Interviewer: The target is the preprotein translocase subunit SecD from Leucobacter, possibly one domain of it: MSLRRTAPTVMLATVVLATTGCAQPEGGDFERTGSDLTTPVVFAAVASVAAGPCPADRPNVYESRIGGVQCISVDPDGVVTAEAGSVSLVAASEQTPDVPQSIELVLEGGASEHLRVLTAALSEQSPPRDQMVIAVEGEVVAMPTVMAELSGGTVGISGEGLKALYRRLTA

The starting minibinder has 84 residues: MKRRKPYYFTFKDFNIELLFDGDDVLLTVDNDGRFIIALKREDEIEEKLKSVLKRLAEYEGWSEDDYKELVKRVLDLVKEYENQ

Computed backbone of the complex, before any changes:
């Protein structure tokens, strides 16, 4: 009789994930656990985007591998370099507080004001000139579309490899 | 001072993060390394969030219903945080 395969709940045995009680809901996100920025971060206004790698020796370009290989031409008059601030990892889940969802970068000094001015201008542009490159050590780590002015000097960076990027930013 | 608190969800293949940091809100939207950043202060947050999300919906060609759903989810999180 019981030899019919009608045990649809067999996988529920794994549901006993040993709930460790009330996990910390804000794992790793508050208490200003960030570290000092020690590697410069470049924010540069995008002028145009071309498929494929950048030609050799071309000025004011960044090669990006985000979503495929692209050559990003930037406006040299729309560049902000941040050399001081704080860097934090923001956890994605209270169950995995050591798995980051984003980096929070809080800029100090003139770079914060320059970024506010840059992003205010970019937010008024049409594609692709409403985008900026975020680059570290010449490598594009993000290319966001700027939808609003960034006041207060805070920037979120998401994507892959956040722990490695964090280490580069705080080396 | 309120604690720094992230909220995270997925909408139409975009990873949406709403990070409350004191009186400020950071909205981060990501899809395959393209993301959109908006930082709002609390006293004007709803209008600015609606504006930013409308612009995102127009870029992605989302329907008015999709836009309204996204705004509702984001603004519900703002209310949830503010009722702490």
């Amino acid at each position: 009789m019981s030899l019919r395969r009608t045990a649809p709940t067999v996988m529920l045995a794994t549901v006993v994930l040993a709930t460790t009680g009330c996990a910390q809901p804000e794992g790793g996100d508050f208490e200003r656990t960030g570290s000092d920025l020690t590697t410069p971060v470049v924010f540069a206004a995008v002028a145009s985007v071309a498929a494929g790698p950048c030609p050799a020796d071309r000025p004011n370009v960044y090669e990006s591998r985000i979503g495929g290989v692209q050559c990003i031409s930037v406006d040299p008059d729309g560049v902000v370099t941040a050399e001081a601030g704080s860097v934090s990892l923001v956890a994605a889940s209270e169950q995995t507080p050591d798995v980051p969802q984003s980096i929070e970068l809080v800029l100090e000094g003139g770079a914060s004001e320059h970024l506010r001015v840059l992003t205010a201008a970019l937010s008024e542009q049409s594609p692709p000139r409403d985008q900026m490159v975020i680059a570290v050590e010449g490598e594009v780590v993000a290319m966001p579309t700027v939808m609003a002015e960034l006041s207060g000097g805070t920037v979120g960076i998401s994507g892959e490899g956040l722990k490695a990027l964090y280490r580069r930013l705080t080396a | 001072m309120k604690r720094r608190k992230p909220y995270y969800f997925t909408f139409k293949d975009f990873n949406i993060e709403l990070l409350f940091d004191g009186d400020d809100v950071l909205l981060t939207v990501d899809n395959d390394g393209r993301f959109i950043i908006a930082l709002k202060r609390e006293d004007e947050i709803e209008e600015k969030l609606k504006s930013v999300l409308k612009r995102l919906a127009e870029y992605e060609g989302w329907s008015e219903d999709d836009y309204k759903e996204l705004v509702k989810r984001v603004l519900d999180l703002v209310k949830e945080y503010e009722n702490q």

Where do they meet?

Designer: The binder's first strands lie against target Phe30, Val90 and Gln101 to Glu104, while its first helix covers target Pro127, Asp130 and Met147. All structures and binding effects here are computed and remain experimentally untested.

Interviewer: Do the binder mutations Y8L, L26F and R34K improve affinity?

Designer: No, predicted affinity drops. Binder Tyr8 originally rests against target Gln101, but the mutant cannot be placed reliably, so contacts offer no explanation.

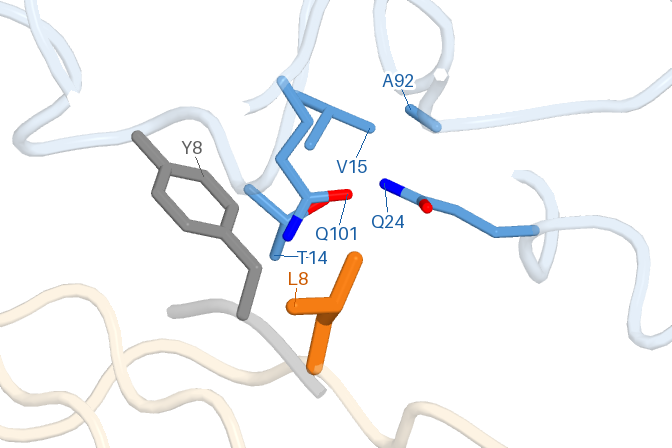
Y8L near target Ala92 and Gln101, with the old side chain gray, the new one orange and target residues blue. Here and below, any dashes link polar atoms that lie close in one sampled model; the text goes by what most predictions agree on, which may be fewer bonds.

Interviewer: Is the P6A, N15E, R55K mutant better, worse or the same?

Designer: Better, by prediction, and it becomes the running best. Binder Ala6 trades proline's contact with target Val90 for a backbone hydrogen bond to Gly28, plausibly because alanine has the NH that proline lacks. Binder Lys55 gives up arginine's salt bridge to target Asp130 and bonds to the Met147 backbone.

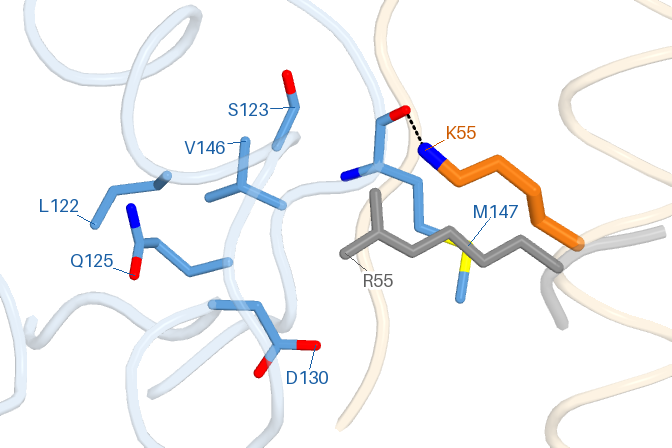
R55K near target Ser123, Asp130 and Met147.

Interviewer: Are R3E, L39M, K55E and Y59F expected to enhance or reduce affinity?

Designer: Expected to reduce it greatly. No trustworthy pose emerges. Charge reversal could hurt, since binder Arg3 pairs with target Asp29 and binder Lys55 lies near target Asp130.

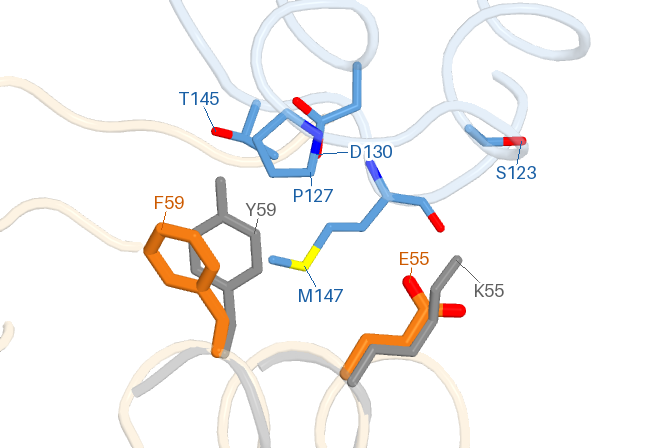
Y59F and K55E laid onto the earlier pose, near target Asp130 and Met147.

Interviewer: Do F9L and E17K improve affinity?

Designer: No, modelled affinity drops. On the second strand, binder Lys17 keeps the hydrogen bond to target Ser102 and adds one to the Pro100 backbone. However, the binder shifts, and its Arg3 and Arg4 lose their salt bridges.

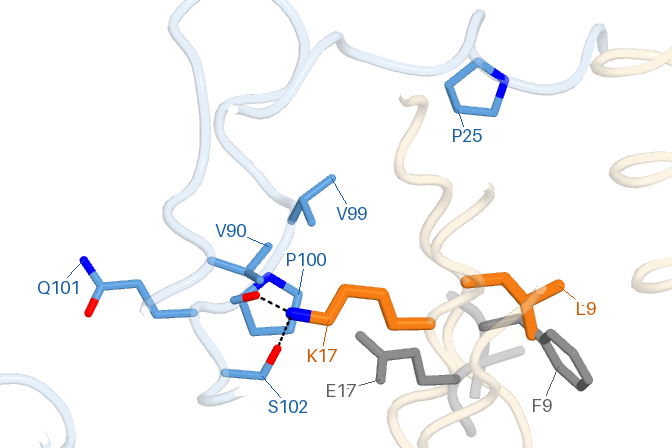
E17K and F9L near target Pro25, Pro100 and Ser102.

Interviewer: How does E15H with L77I compare with the running best?

Designer: Worse, as predicted. Neither new side chain holds a target contact. The pose moves and binder Arg3 loses target Asp29, for no evident reason.

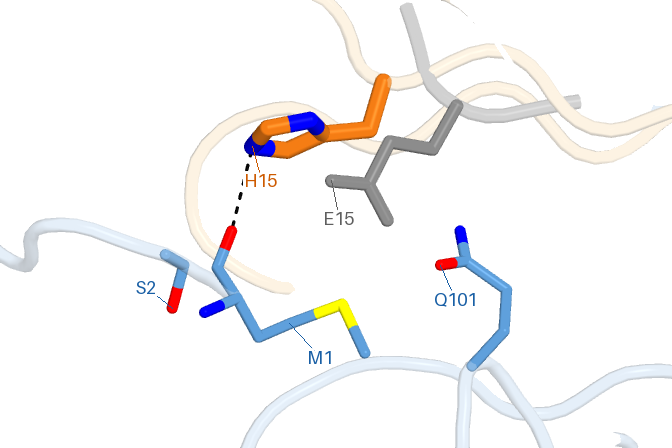
E15H near target Gln101.

Interviewer: Should R4M, L26V, D30Y and F35H enhance or reduce affinity?

Designer: They are expected to enhance it, and all carry forward. In a shifted pose, binder Met4 loses arginine's salt bridge to target Glu104, but packs against Phe30 and Arg32 and pairs backbones with Phe30. Removing a positive charge beside target Arg32 may help. Binder Val26 reaches target Leu150, binder Tyr30 lies on target Ser158, and binder His35 makes lighter contact than phenylalanine did.

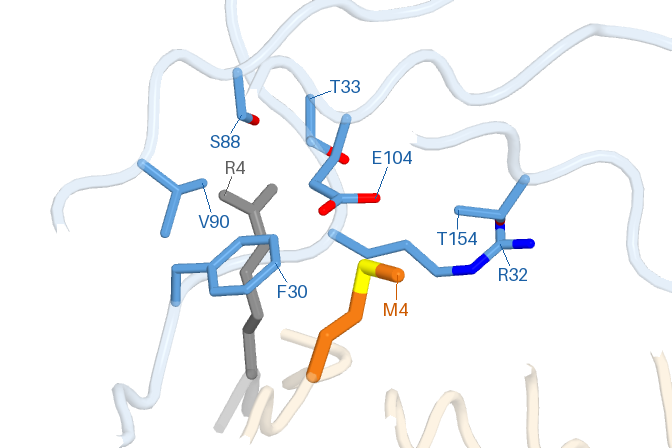
R4M near target Phe30, Arg32 and Glu104.

Interviewer: Does affinity improve with M1R, M4L, K5Y and D21T?

Designer: No, computed affinity falls. Binder Leu4 preserves the backbone pairing, but binder Thr21 cannot keep aspartate's salt bridge to target Arg32, a possible cause.

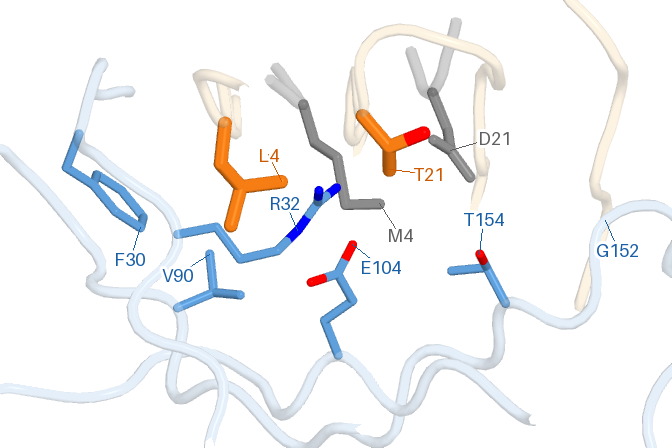
M4L and D21T near target Phe30 and Arg32.

Interviewer: Is the K5N, Y8H, I37V mutant better, worse or the same?

Designer: Worse in the model. Binder Asn5 leaves target Asp29, and binder His8 loses tyrosine's contacts with target Val90 and Ser102. Backbone bonds from binder Lys2 and Met4 also vanish, suggesting that the first strand loosens.

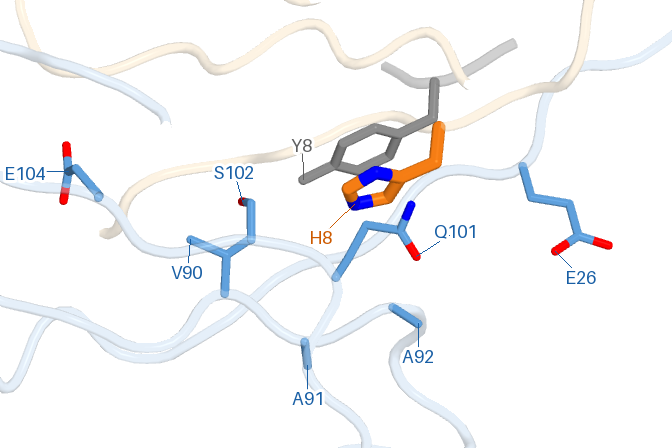
Y8H near target Val90, Gln101 and Ser102.

Interviewer: Would you expect I36Y and L56I to enhance or reduce affinity?

Designer: A large enhancement is expected, making this the running best. Binder Tyr36, on the fourth strand, and Ile56, on the helix, both pack against target Met147. The pose shifts, and backbone bonds to target Thr145 and Met147 pass from binder position 36 to His35 and Ile37, suggesting a better-fitting strand register. Binder Lys5 also gains a salt bridge to target Asp29. Neither mutation can take sole credit.

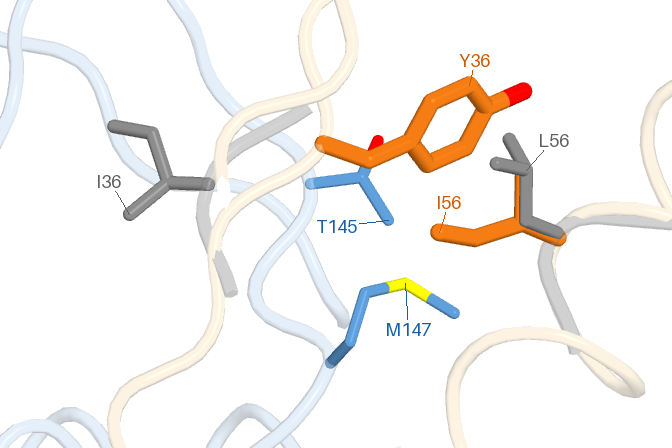
I36Y and L56I near target Thr145 and Met147, with the old binder laid onto the new pose.

Interviewer: Do K5M and L39E improve affinity?

Designer: No, predicted affinity drops sharply. Binder Met5 still touches target Asp29 but cannot form the salt bridge. Binder Glu39 gains hydrogen bonds to the target backbone, yet puts a charge against Leu150, which may be costly.

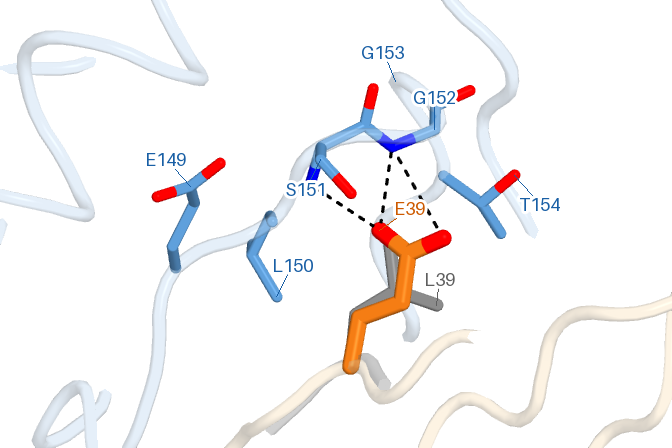
L39E near target Leu150, Ser151 and Gly152.

Interviewer: Is R3E with Y8S better, worse or the same?

Designer: About the same by prediction, so the running best stays. Binder Arg3 now only grazes the target. Binder Ser8 replaces ring packing with hydrogen bonds to target Ala92 and Gln101, perhaps compensating.

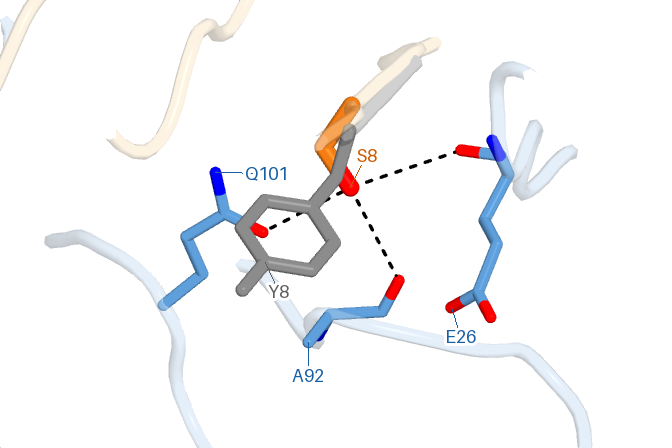
Y8S near target Glu26, Ala92 and Gln101.

Interviewer: Is Y8S paired with K5M expected to enhance or reduce affinity?

Designer: Expected to reduce it greatly. The salt bridge to target Asp29 disappears again, implicating binder Lys5. But here binder Ser8 keeps only a backbone bond to target Glu26, so it may share the blame.

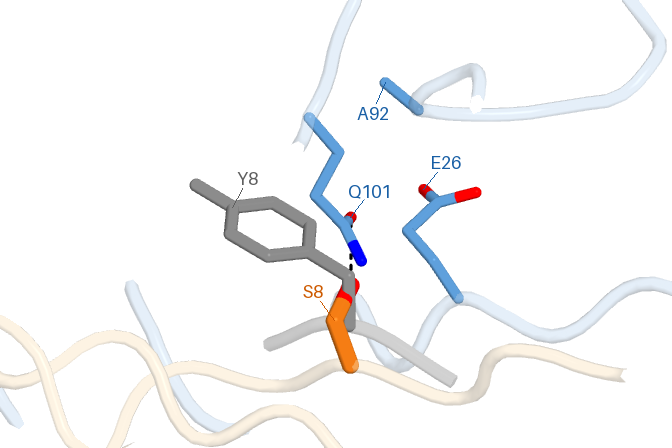
Y8S beside target Glu26, Ala92 and Gln101.

Interviewer: Do R3F, E15Y, Y59W and E80F improve affinity?

Designer: No, modelled affinity falls steeply. Both phenylalanines gain packing, but binder positions 15 and 59 lose hydrogen bonds to target Gln101 and Asp130, respectively. Aromatic bulk seems a poor substitute for those bonds.

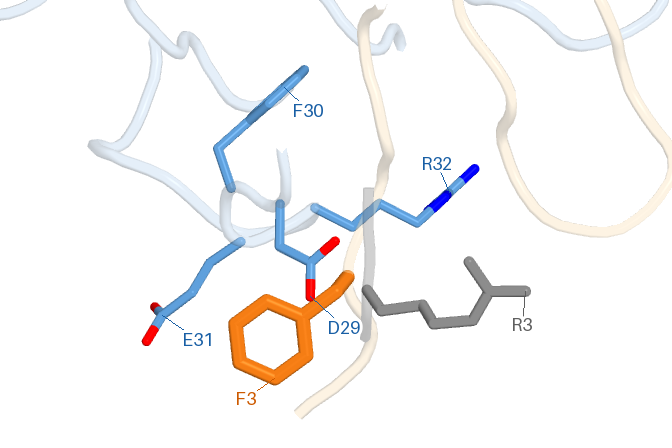
R3F near target Asp29, Phe30 and Glu31.

Interviewer: Where does A6F with Y59I stand against the running best?

Designer: It is predicted to be far worse. Binder Phe6 adds contacts with target Val90, Gln101 and Ser102, but binder Ile59 abandons target Pro127, Thr145 and Asp130. Losing tyrosine's ring and hydroxyl may outweigh the gain.

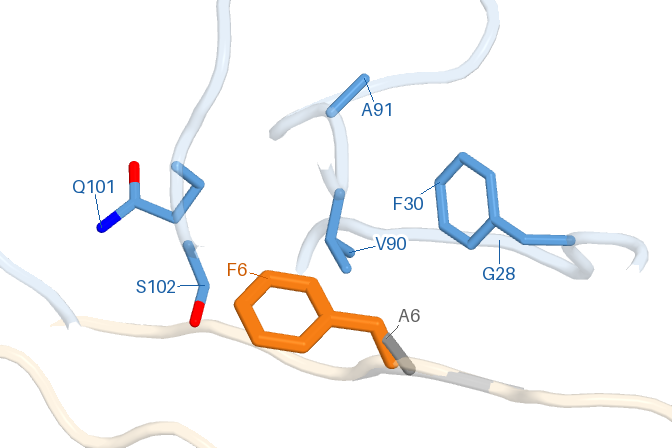
A6F near target Phe30, Val90 and Gln101.

Interviewer: Are Y36H, A38I, L39V and E80D likely to enhance or reduce affinity?

Designer: A large reduction is expected. Binder residues 36 and 38 move off target Met147 toward Leu150, binder Val39 loses contact, and binder His35 loses its backbone bond to target Thr145. The fourth strand appears to slip.

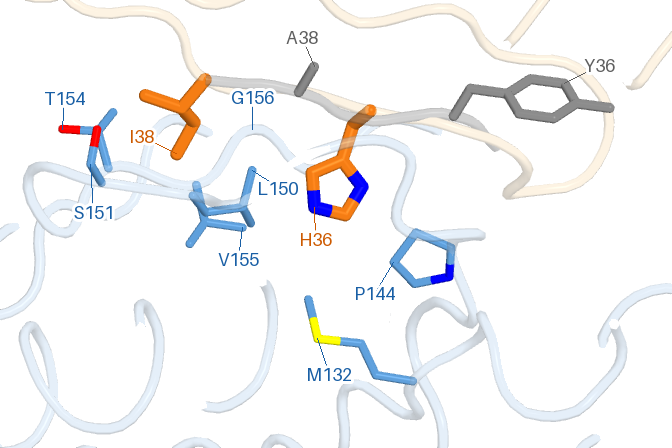
Y36H and A38I near target Pro144, Leu150 and Thr154.

Interviewer: Does affinity improve with Y8H, L19I, Y30L and L77Y?

Designer: No, computed affinity drops heavily. Binder His8 loses the backbone bond to target Glu26, and binder Leu30 misses target Gly159. Binder Ile19 and Tyr77 merely brush the target, so several small losses may add up.

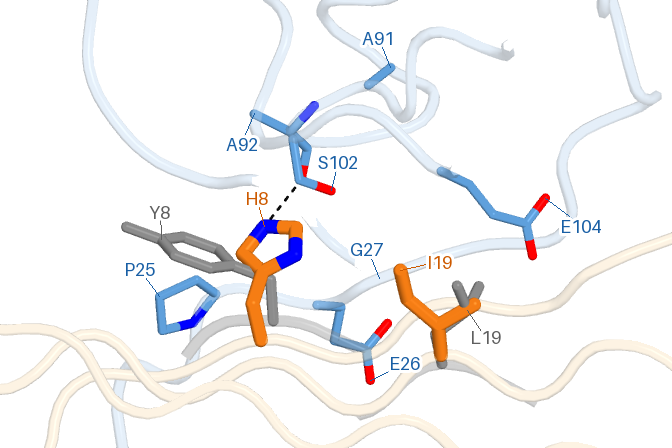
Y8H and L19I near target Glu26, Ala92 and Glu104.

Interviewer: Is D21R with Y30L better, worse or the same?

Designer: Far worse, by prediction. Binder Arg21 swaps a salt bridge with target Arg32 for one with Glu104, while binder Leu30 again misses target Gly159. Binder Lys5 also loses target Asp29, so relieving the repulsion from Glu104 is apparently not enough.

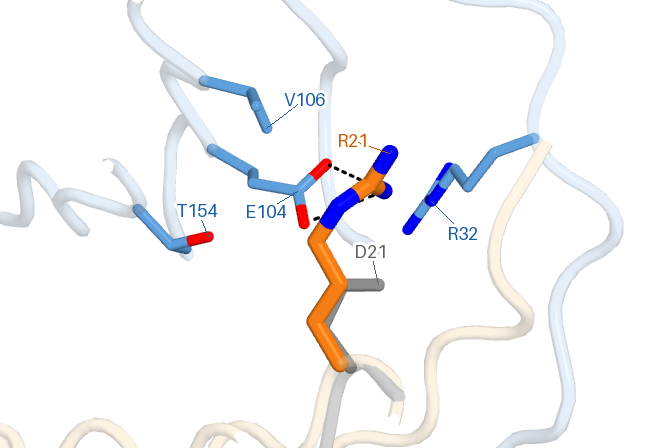
D21R near target Arg32 and Glu104.

Interviewer: Which design comes out best overall?

Designer: The one carrying R4M, P6A, N15E, L26V, D30Y, F35H, I36Y, R55K and L56I, predicted to bind far better than the start, with a confidently modelled interface: MKRMKAYYFTFKDFEIELLFDGDDVVLTVYNDGRHYIALKREDEIEEKLKSVLKKIAEYEGWSEDDYKELVKRVLDLVKEYENQ

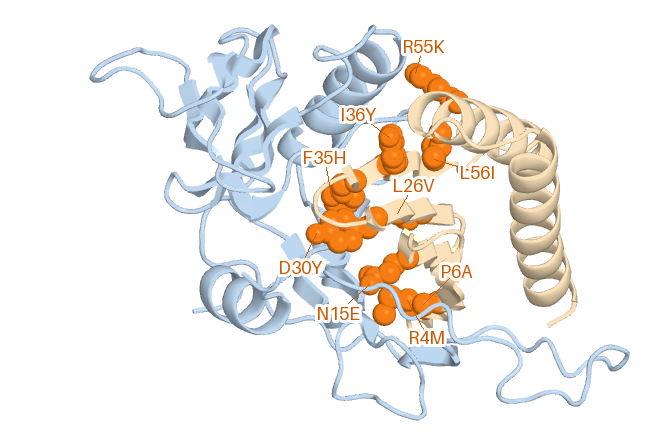
The final complex, with the target pale blue, the binder pale orange and side chains that differ from the start as orange spheres.

Interviewer: What does this target want from a binder?

Designer: The predictions favor two stretches of backbone pairing: binder residues 2, 4, 6 and 8 along target Glu26 to Arg32, and binder His35 and Ile37 along target Thr145 to Met147. They favor nonpolar packing around target Met147 from binder Tyr36, Ala38, Val52 and Ile56, and against target Leu150 from binder Ile37 and Leu39.

Charges and hydrogen bonds complete the fit: binder Lys5 with target Asp29, binder Asp21 with target Arg32, binder Glu15 and Glu17 with target Gln101 and Ser102, and binder Tyr59 with target Asp130. Binder Tyr30 covers target Ser158 and Gly159.

Because the mutations come in groups, each preference is an inference. Still, the predictions suggest avoiding proline at binder position 6, charge at 39, and replacing Lys5, Asp21, Tyr30 or Tyr59.